Our starting design is a 63-residue minibinder, four strands and a helix, modelled against an archaeal nucleotidyltransferase domain-containing protein.

Target: MELEECGKLGRIQPEYVDLLREYCSAMERHFAGDLISICVFGSVARGESEPSSDIDVMVVAENLPQDAGERTRSTNYIHEALKKTDARARLKSLGRSTLISDIFLTPQEVQRHPPILIDMVEDAVILYDRGGFIRKVLTNLKEKLEKMGARRISTKRGYLWILKPNIKPSEVVEV

Starting design: QNVEKKVEILLKKGEYYVVYEEKTPHHTYNYGIDAKDRKEAERIAEELKKYYGVDEIEFVVEE

In silico complex, binder last:
């Protein structure tokens, strides 16, 4: 498994790294040649996790079932196996949630720029990326946001992307 | 999938923003839109309310 460049690694607190390496290895074995990208996002990726925070992960892979529930069921055994690892036990002993909340998307679904990607353009930590797929998608989306005059502000609930006035909902991203 | 949708007008440090939020059991997605004043914020919020099918618009003030 290949982690993101040094600067972005510095935002993930060290206690998560071993578990995320185990997770990525398991996903690599499961998807094999179909695996395209794995990213961490949300508070863990920002280095802002609370003890109860889930570990938010997006997995991009070819040949996923159309049904989202089946995507989750087909990988549930990985989560069960991770419960038995020393990495999971160490994270838990530090008082941190070990729950990985993963989402599985096809490359085609990602290229439609679902709203989840907006949260990722600045903060995502890329753990695996075949051919630079997700890096290119996030870079292009960030450029699009910047051309639209978008900026990020801090609020009590975290970061919020602010788009220019008069932008129509259809111009943002389709769900 | 349960999706909770909200539209709010946020006034923060004298600046108006119209915020849209979608919440699922696993994730929260949001973005905001600049508004020059309250009248523009209300107009944009009504547009988002209609587009996304939201029931109410909330007004929030933040230092």
């Amino acid at each position: 498994m290949e982690l993101e460049e040094c600067g972005k690694l510095g935002r993930i607190q060290p206690e998560y790294v071993d578990l995320l390496r185990e997770y990525c290895s398991a996903m690599e074995r499961h998807f094999a040649g179909d695996l395209i990208s794995i990213c961490v996002f949300g508070s863990v990726a920002r280095g802002e996790s609370e003890p109860s925070s889930d570990i938010d992960v997006m997995v991009v892979a070819e040949n996923l079932p159309q049904d989202a529930g089946e995507r989750t069921r087909s990988t549930n055994y990985i989560h069960e196996a991770l419960k038995k690892t020393d990495a999971r036990a160490r994270l838990k002993s530090l008082g941190r949630s070990t729950l990985i909340s993963d989402i599985f998307l096809t490359p085609q679904e990602v290229q439609r720029h679902p709203p989840i990607l907006i949260d990722m353009v600045e903060d995502a930590v890329i753990l695996y990326d075949r051919g630079g797929f997700i890096r290119k998608v996030l870079t292009n989306l960030k450029e699009k946001l910047e051309k639209m005059g978008a900026r990020r502000i801090s609020t009590k609930r975290g970061y919020l992307w602010i788009l220019k006035p008069n932008i129509k909902p259809s111009e943002v991203v389709e769900v | 999938q349960n999706v909770e949708k909200k539209v709010e007008i946020l006034l923060k440090k004298g600046e108006y923003y119209v915020v849209y939020e979608e919440k699922t059991p696993h994730h929260t997605y949001n973005y905001g839109i600049d508004a020059k004043d309250r009248k523009e914020a209300e107009r944009i919020a009504e547009e988002l309310k209609k587009y996304y099918g939201v029931d109410e618009i909330e007004f929030v003030v933040e230092e």

The binder's third strand pairs with a target strand, its G32 and D34 making backbone hydrogen bonds to the target's W161 and L163. Its helix rests on the target's P169, while its E8, E21 and D34 form salt bridges with target arginines.

Every structure and outcome here comes from computation, and no affinity has been measured. Swaps are always in the binder, and each trial is compared with the best design so far, the parent sequence.

## Trial 1: Three sites

If we make K12H+H26K+Y29F, is the binder stronger or weaker? Stronger, the model predicts. On the first strand, H12 lies against the target's T155, where lysine only grazed S154. Loop residue 26, previously without a lasting partner, now hydrogen-bonds to the target's T72 and the backbone of D102, and pairs with that aspartate's charge. On the third strand, F29 keeps the target's P115 and adds I118, nonpolar company that suits a ring without a hydroxyl. Any of the three could be responsible, and all enter the parent sequence.

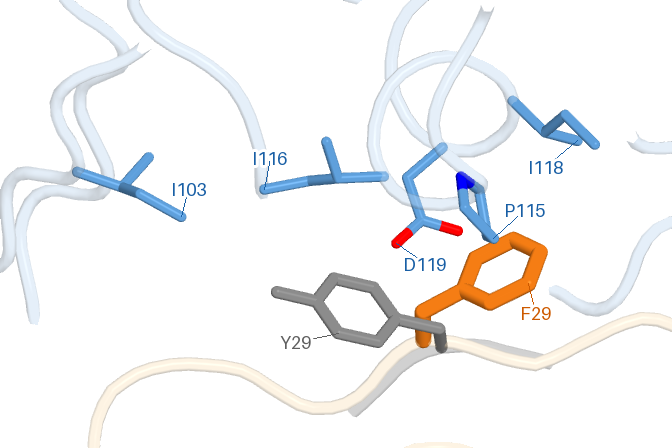
Y29F near the target's P115 and I118, with the old side chain gray, the new one orange and target residues blue. These views use one predicted model apiece and draw its polar contacts as dashes; the text follows the consensus of the predictions, so the two can differ.

## Trial 2: The last residue

Is binding preserved with E63N? Yes, essentially, by prediction. The terminal glutamate only brushes the target's K156, and asparagine finds no regular partner, so there seems little to lose. We keep E63.

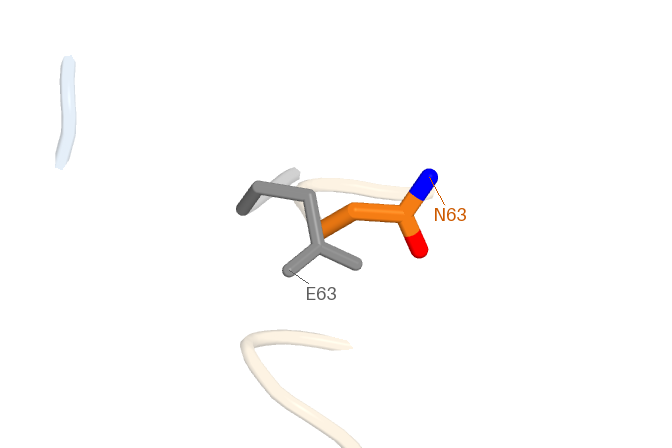
E63N, with the old binder overlaid on the new pose and no target residue near enough to draw.

## Trial 3: The first residue

If we make Q1H, do we lose affinity? No, predicted affinity holds. Glutamine skims the target's A68, and histidine settles on nothing. This end also appears peripheral, and Q1 stays.

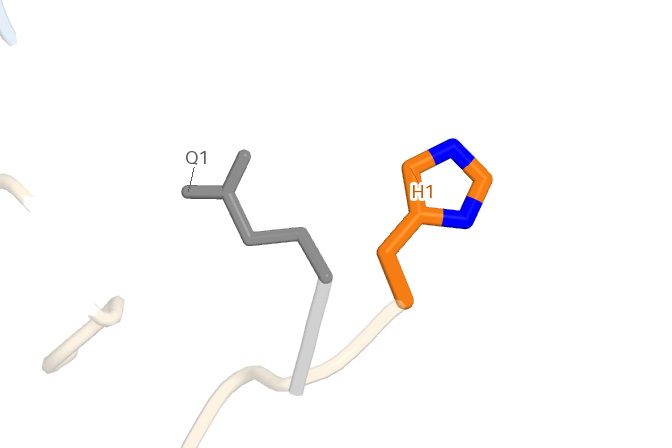
Q1H, with the old binder overlaid on the new pose and no target residue within drawing range.

## Trial 4: Strand and helix

Does E8D+L48M+Y52H strengthen, weaken or preserve binding? It weakens it, by this estimate. D8 retains the salt bridge to the target's R157, although the binder's E62 loses its own. On the helix, L48 and Y52 both press on the target's P169, whereas methionine and histidine hardly reach it. Looser cover of that proline is a plausible cause, but the swaps cannot be separated, and none is kept.

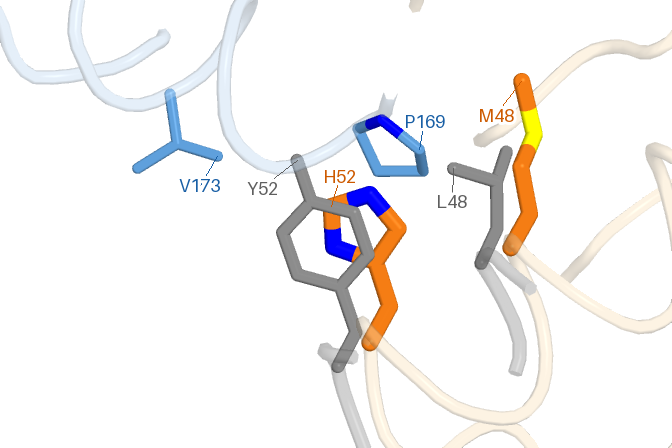
Y52H and L48M beside the target's P169 and V173.

## Trial 5: Position 29

Would you call F29K a stronger or a weaker binder? Weaker, in the prediction. Phenylalanine covers the target's P115 and I118, while lysine holds on to neither. A charged, flexible chain is probably a poor substitute for a ring on this nonpolar patch, so F29 remains.

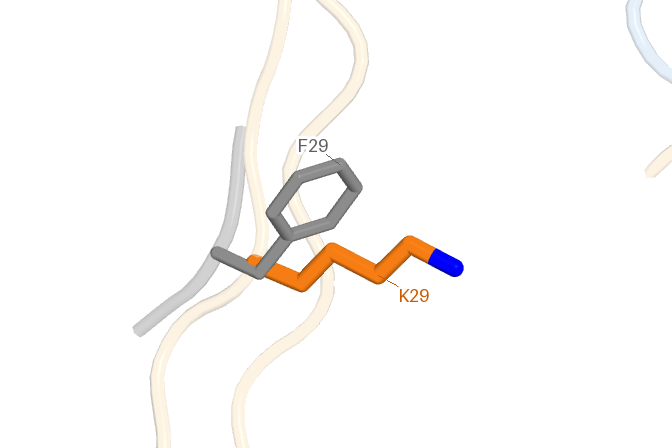
F29K, with the old binder overlaid on the new pose and no target residue close enough to show.

## Trial 6: Positions 29, 30 and 43

Does binding survive F29E+N30Y+R43T? No, predicted binding drops sharply. In the parent sequence, F29 sits on the target's P115 and I118, N30 on its L160, and the helix residue R43 just reaches its P165. The variant cannot be placed reliably, so we have no new contacts to read. Charge at 29 or bulk at 30 might be to blame; all three swaps are dropped.

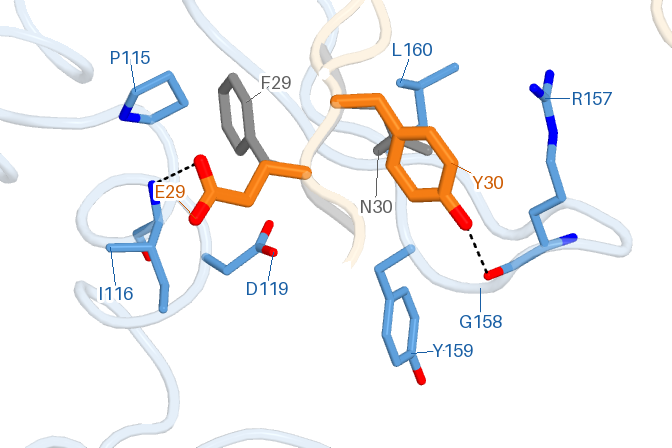
N30Y and F29E, with the target's P115, I116, D119 and L160.

## Trial 7: Position 48

Do we lose affinity with L48Y? No, computed affinity is about the same. Like leucine, tyrosine rests on the target's P169, and it adds a hydrogen bond to the backbone of I167. An extra bond need not pay, perhaps because both partners must give up water to form it. L48 stays.

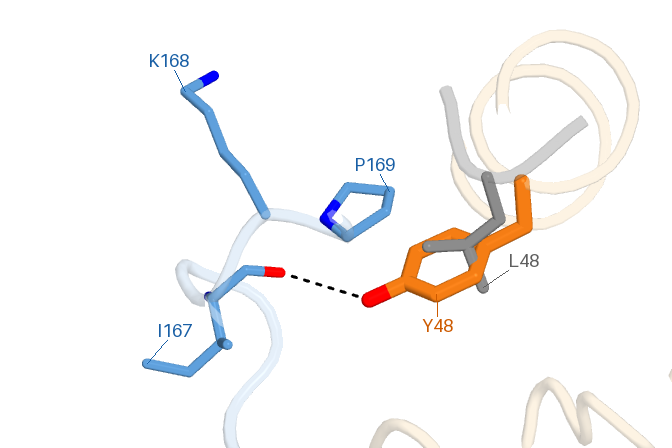
L48Y alongside the target's I167, K168 and P169.

## Trial 8: Position 51

What is your best estimate for Y51Q? Binding is preserved, by this estimate. The helix tyrosine lies against the target's P169 and S170, and glutamine gives up both. The binder's Y31 picks up P169 as L48 leaves it, which may partly compensate. With no gain, we keep Y51.

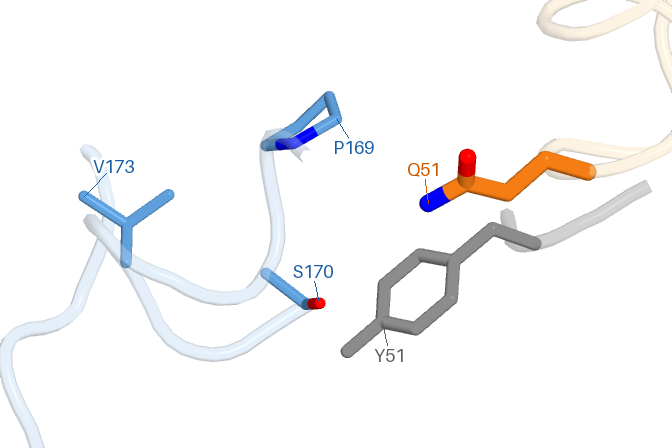
Y51Q near the target's P169, S170 and V173.

## Trial 9: Position 30

Does N30G make a stronger or weaker binder? A much stronger one, as modelled. Asparagine, on the third strand, leans on the target's L160; glycine only lightly meets L160, P115 and D119. The gains come elsewhere: the binder's Y20 and E22 reach the target's P115, and its H27 hydrogen-bonds to the target's D56. Removing a side chain probably lets the sheet settle more snugly. G30 joins the parent sequence.

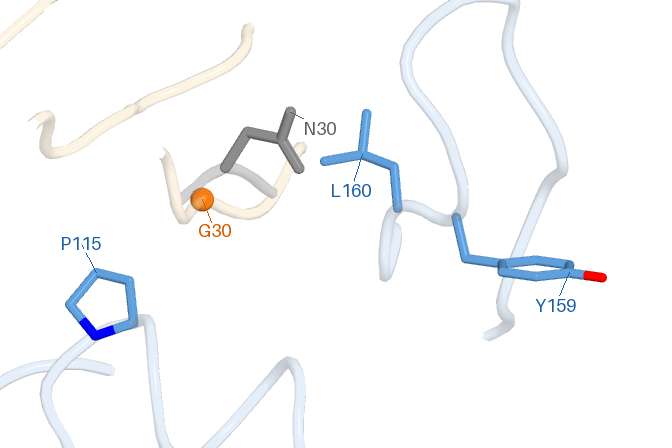
N30G with the target's P115, Y159 and L160.

## Trial 10: Position 22

Is binding preserved in the E22R variant? No, it is predicted to be greatly reduced. The second-strand glutamate lies on the target's P115, whereas arginine has no stable contact. The binder's Y20 also leaves P115, and its H27 trades the target's F41 for I116. A longer, oppositely charged chain seems to disturb the neighbours' fit. E22 stays.

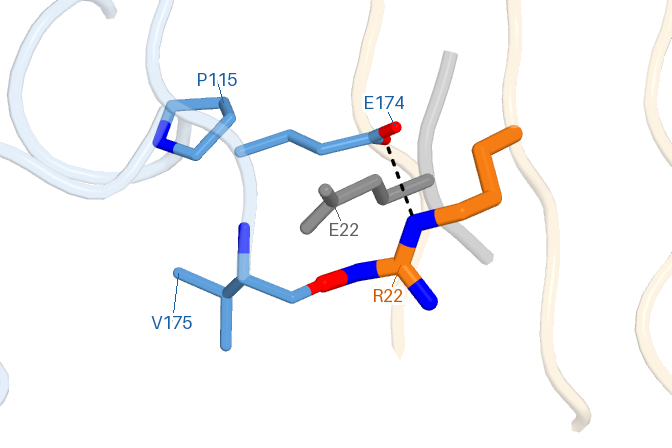
E22R near the target's P115, E174 and V175.

## Trial 11: Position 19

If we make V19K, do we lose affinity? Yes, predicted affinity falls steeply. This second-strand valine sits against the target's L160. Lysine still touches that leucine, but brings a positive charge close to the target's R157. Repulsion likely explains the loss, so we retain V19.

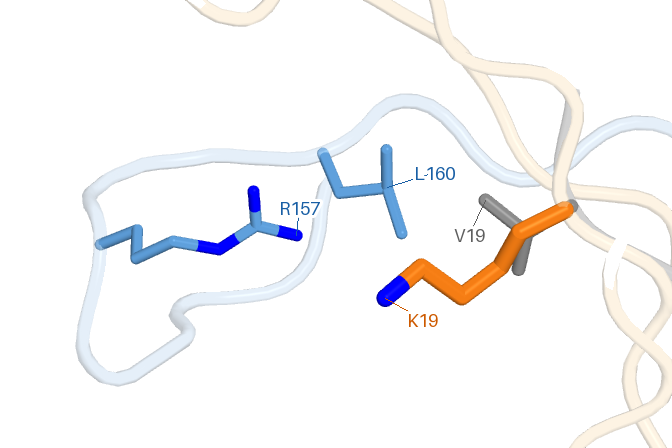
V19K beside the target's R157 and L160.

## Trial 12: Position 31

Does Y31L strengthen, weaken or preserve binding? It strengthens it, by this estimate. On the third strand, tyrosine contacts the target's I118, L163 and V172. Leucine keeps the first two and exchanges V172 for W161 and P169, suggesting that a compact, wholly nonpolar chain fits this pocket better. The binder's Y20 and E22 also move from the target's P115 to V175. L31 is carried forward.

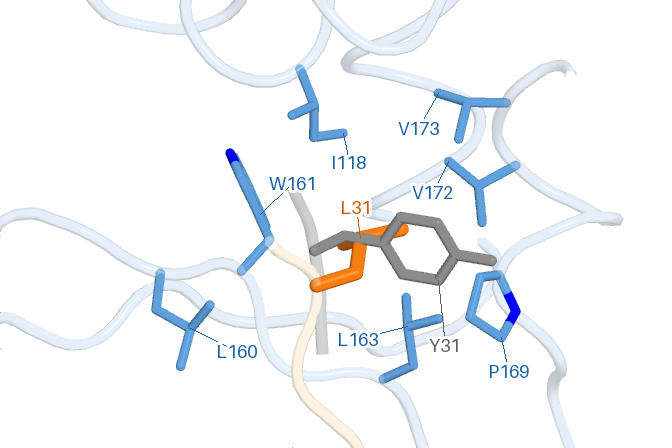
Y31L among the target's I118, W161, L163, P169 and V172.

## Trial 13: Positions 17, 27 and 62

With Y17M+H27N+E62K, is the binder stronger or weaker? Far weaker, the model predicts. In the parent sequence, Y17 covers the target's I153 and I162, H27 touches I116 and hydrogen-bonds to D119, and E62 forms a salt bridge with R157. The variant has no trustworthy placement. Reversing a charge beside arginine is one suspect, but three separate sites change at once. None of the swaps is adopted.

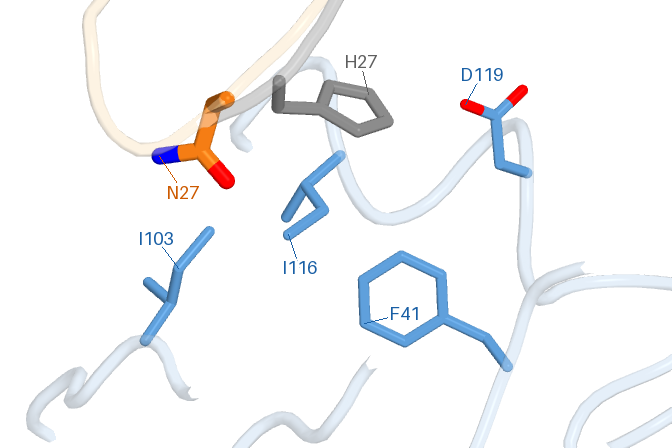
H27N, with the variant overlaid on the earlier design's pose, near the target's F41, I103, I116 and D119.

## Trial 14: Positions 26, 29 and 33

Is binding maintained with K26H+F29V+I33L? No, the prediction is that it declines. K26 engages the target's T72, D102 and I103, while histidine bonds to S101 instead. F29 spans the target's P115, I118, V173 and V175; the smaller valine keeps only P115 of these, adding I116 and D119. Residue 33 shifts from the target's P165 to L163. Lost reach at 26 or 29 could account for the decline, and the parent sequence stands.

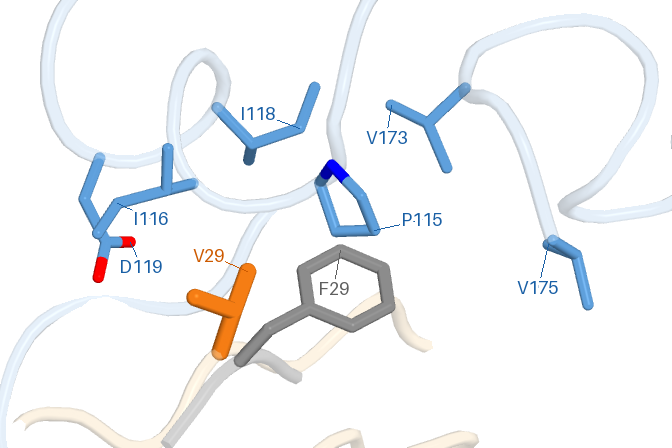
F29V with the target's P115, I116, I118, D119, V173 and V175.

## Trial 15: Positions 17, 27 and 32

Does Y17N+H27M+G32T cost us affinity? Yes, a great deal, by prediction. No dependable pose emerges, so we can reason only from the parent sequence. Asparagine would offer less cover to the target's I153 and I162, methionine cannot replace histidine's hydrogen bond to D119, and threonine might crowd the backbone pairing of G32 with the target's W161 and L163. We cannot tell which matters most, and keep none.

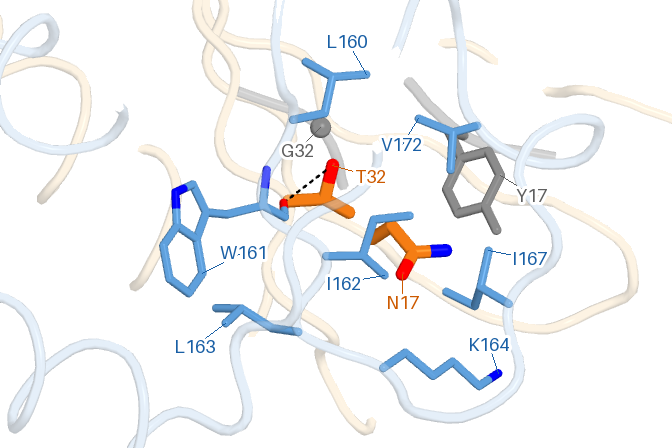
G32T and Y17N near the target's L160, W161, I162 and L163.

## Trial 16: Position 62

How would you estimate the effect of E62H? It weakens binding, by this estimate. On the fourth strand, glutamate hydrogen-bonds to the backbone of the target's K156 and forms a salt bridge with R157. Histidine touches both residues but makes neither bond. This basic loop appears to want a negative partner, so E62 remains.

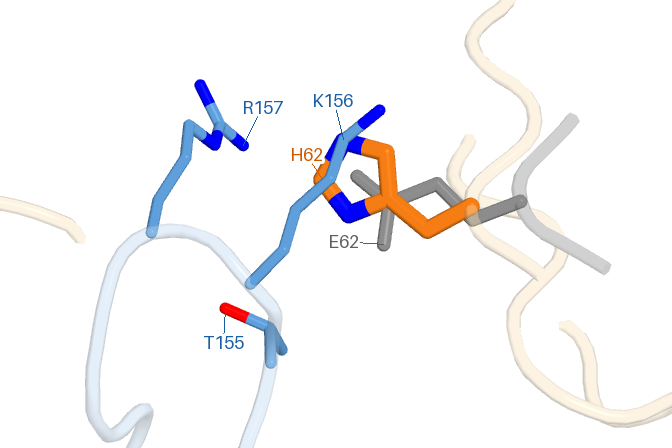
E62H beside the target's T155, K156 and R157.

## Trial 17: Position 52

Would Y52F be a stronger or a weaker binder? Much weaker, as computed. Both rings lie on the target's P169 and V175, but only tyrosine hydrogen-bonds to the side chain and backbone of S170. Without its hydroxyl, the binder's Y20 and E22 also lose their hold on V175. That small group seems to secure the whole corner, and Y52 stays.

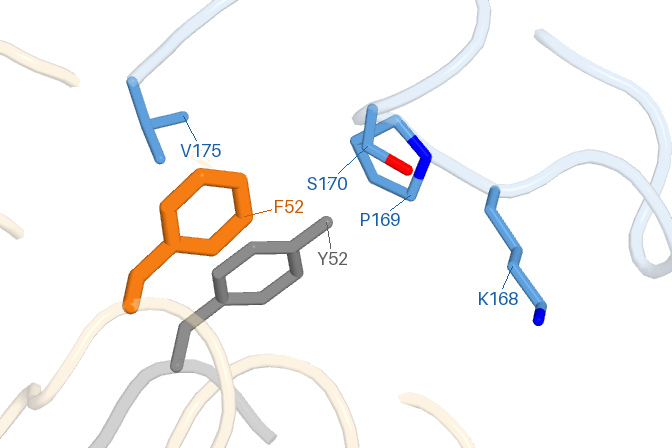
Y52F with the target's K168, P169, S170 and V175.

## Trial 18: Position 22 again

Is binding preserved with E22D? No, it is predicted to fall. Glutamate now rests on the target's V175, while aspartate, one carbon shorter, merely grazes P115. Since the charge is unchanged and arginine also fared poorly here, the particular fit of glutamate probably matters. We keep E22.

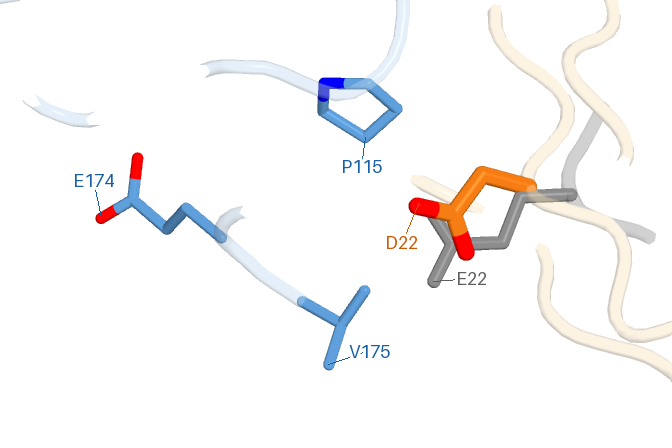
E22D near the target's P115, E174 and V175.

## What this target wants

The best design comes from trial 12. It carries K12H+H26K+Y29F+N30G+Y31L and is predicted to bind far better than the start, with a confidently modelled interface.

Final design: QNVEKKVEILLHKGEYYVVYEEKTPKHTFGLGIDAKDRKEAERIAEELKKYYGVDEIEFVVEE

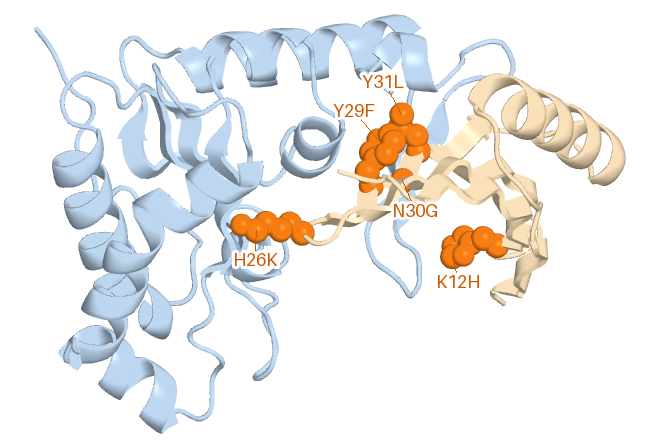
The whole final complex, with the target pale blue, the binder pale orange and side chains that differ from the start as orange spheres.

The predictions favor an interface built on the binder's third strand, with G32 and D34 paired to the target's backbone. Along that strand they favor glycine at 30, leucine at 31 for the pocket by the target's W161 and L163, and phenylalanine at 29 over its P115 and I118.

Around this core, they favor tyrosine at 52 for bonding to the target's S170, glutamate at 22 for its fit against V175, and valine at 19 and glutamate at 62 near R157. The binder's H12, Y17, K26 and H27 all make contacts, but were changed only in combinations, so their individual worth is uncertain. Positions 1, 48, 51 and 63 tolerate the single swaps tried.

What should we avoid? By these predictions, positive charge beside the target's R157, lysine on the nonpolar patch at 29, a longer or shorter side chain at 22, and loss of the hydroxyl at 52.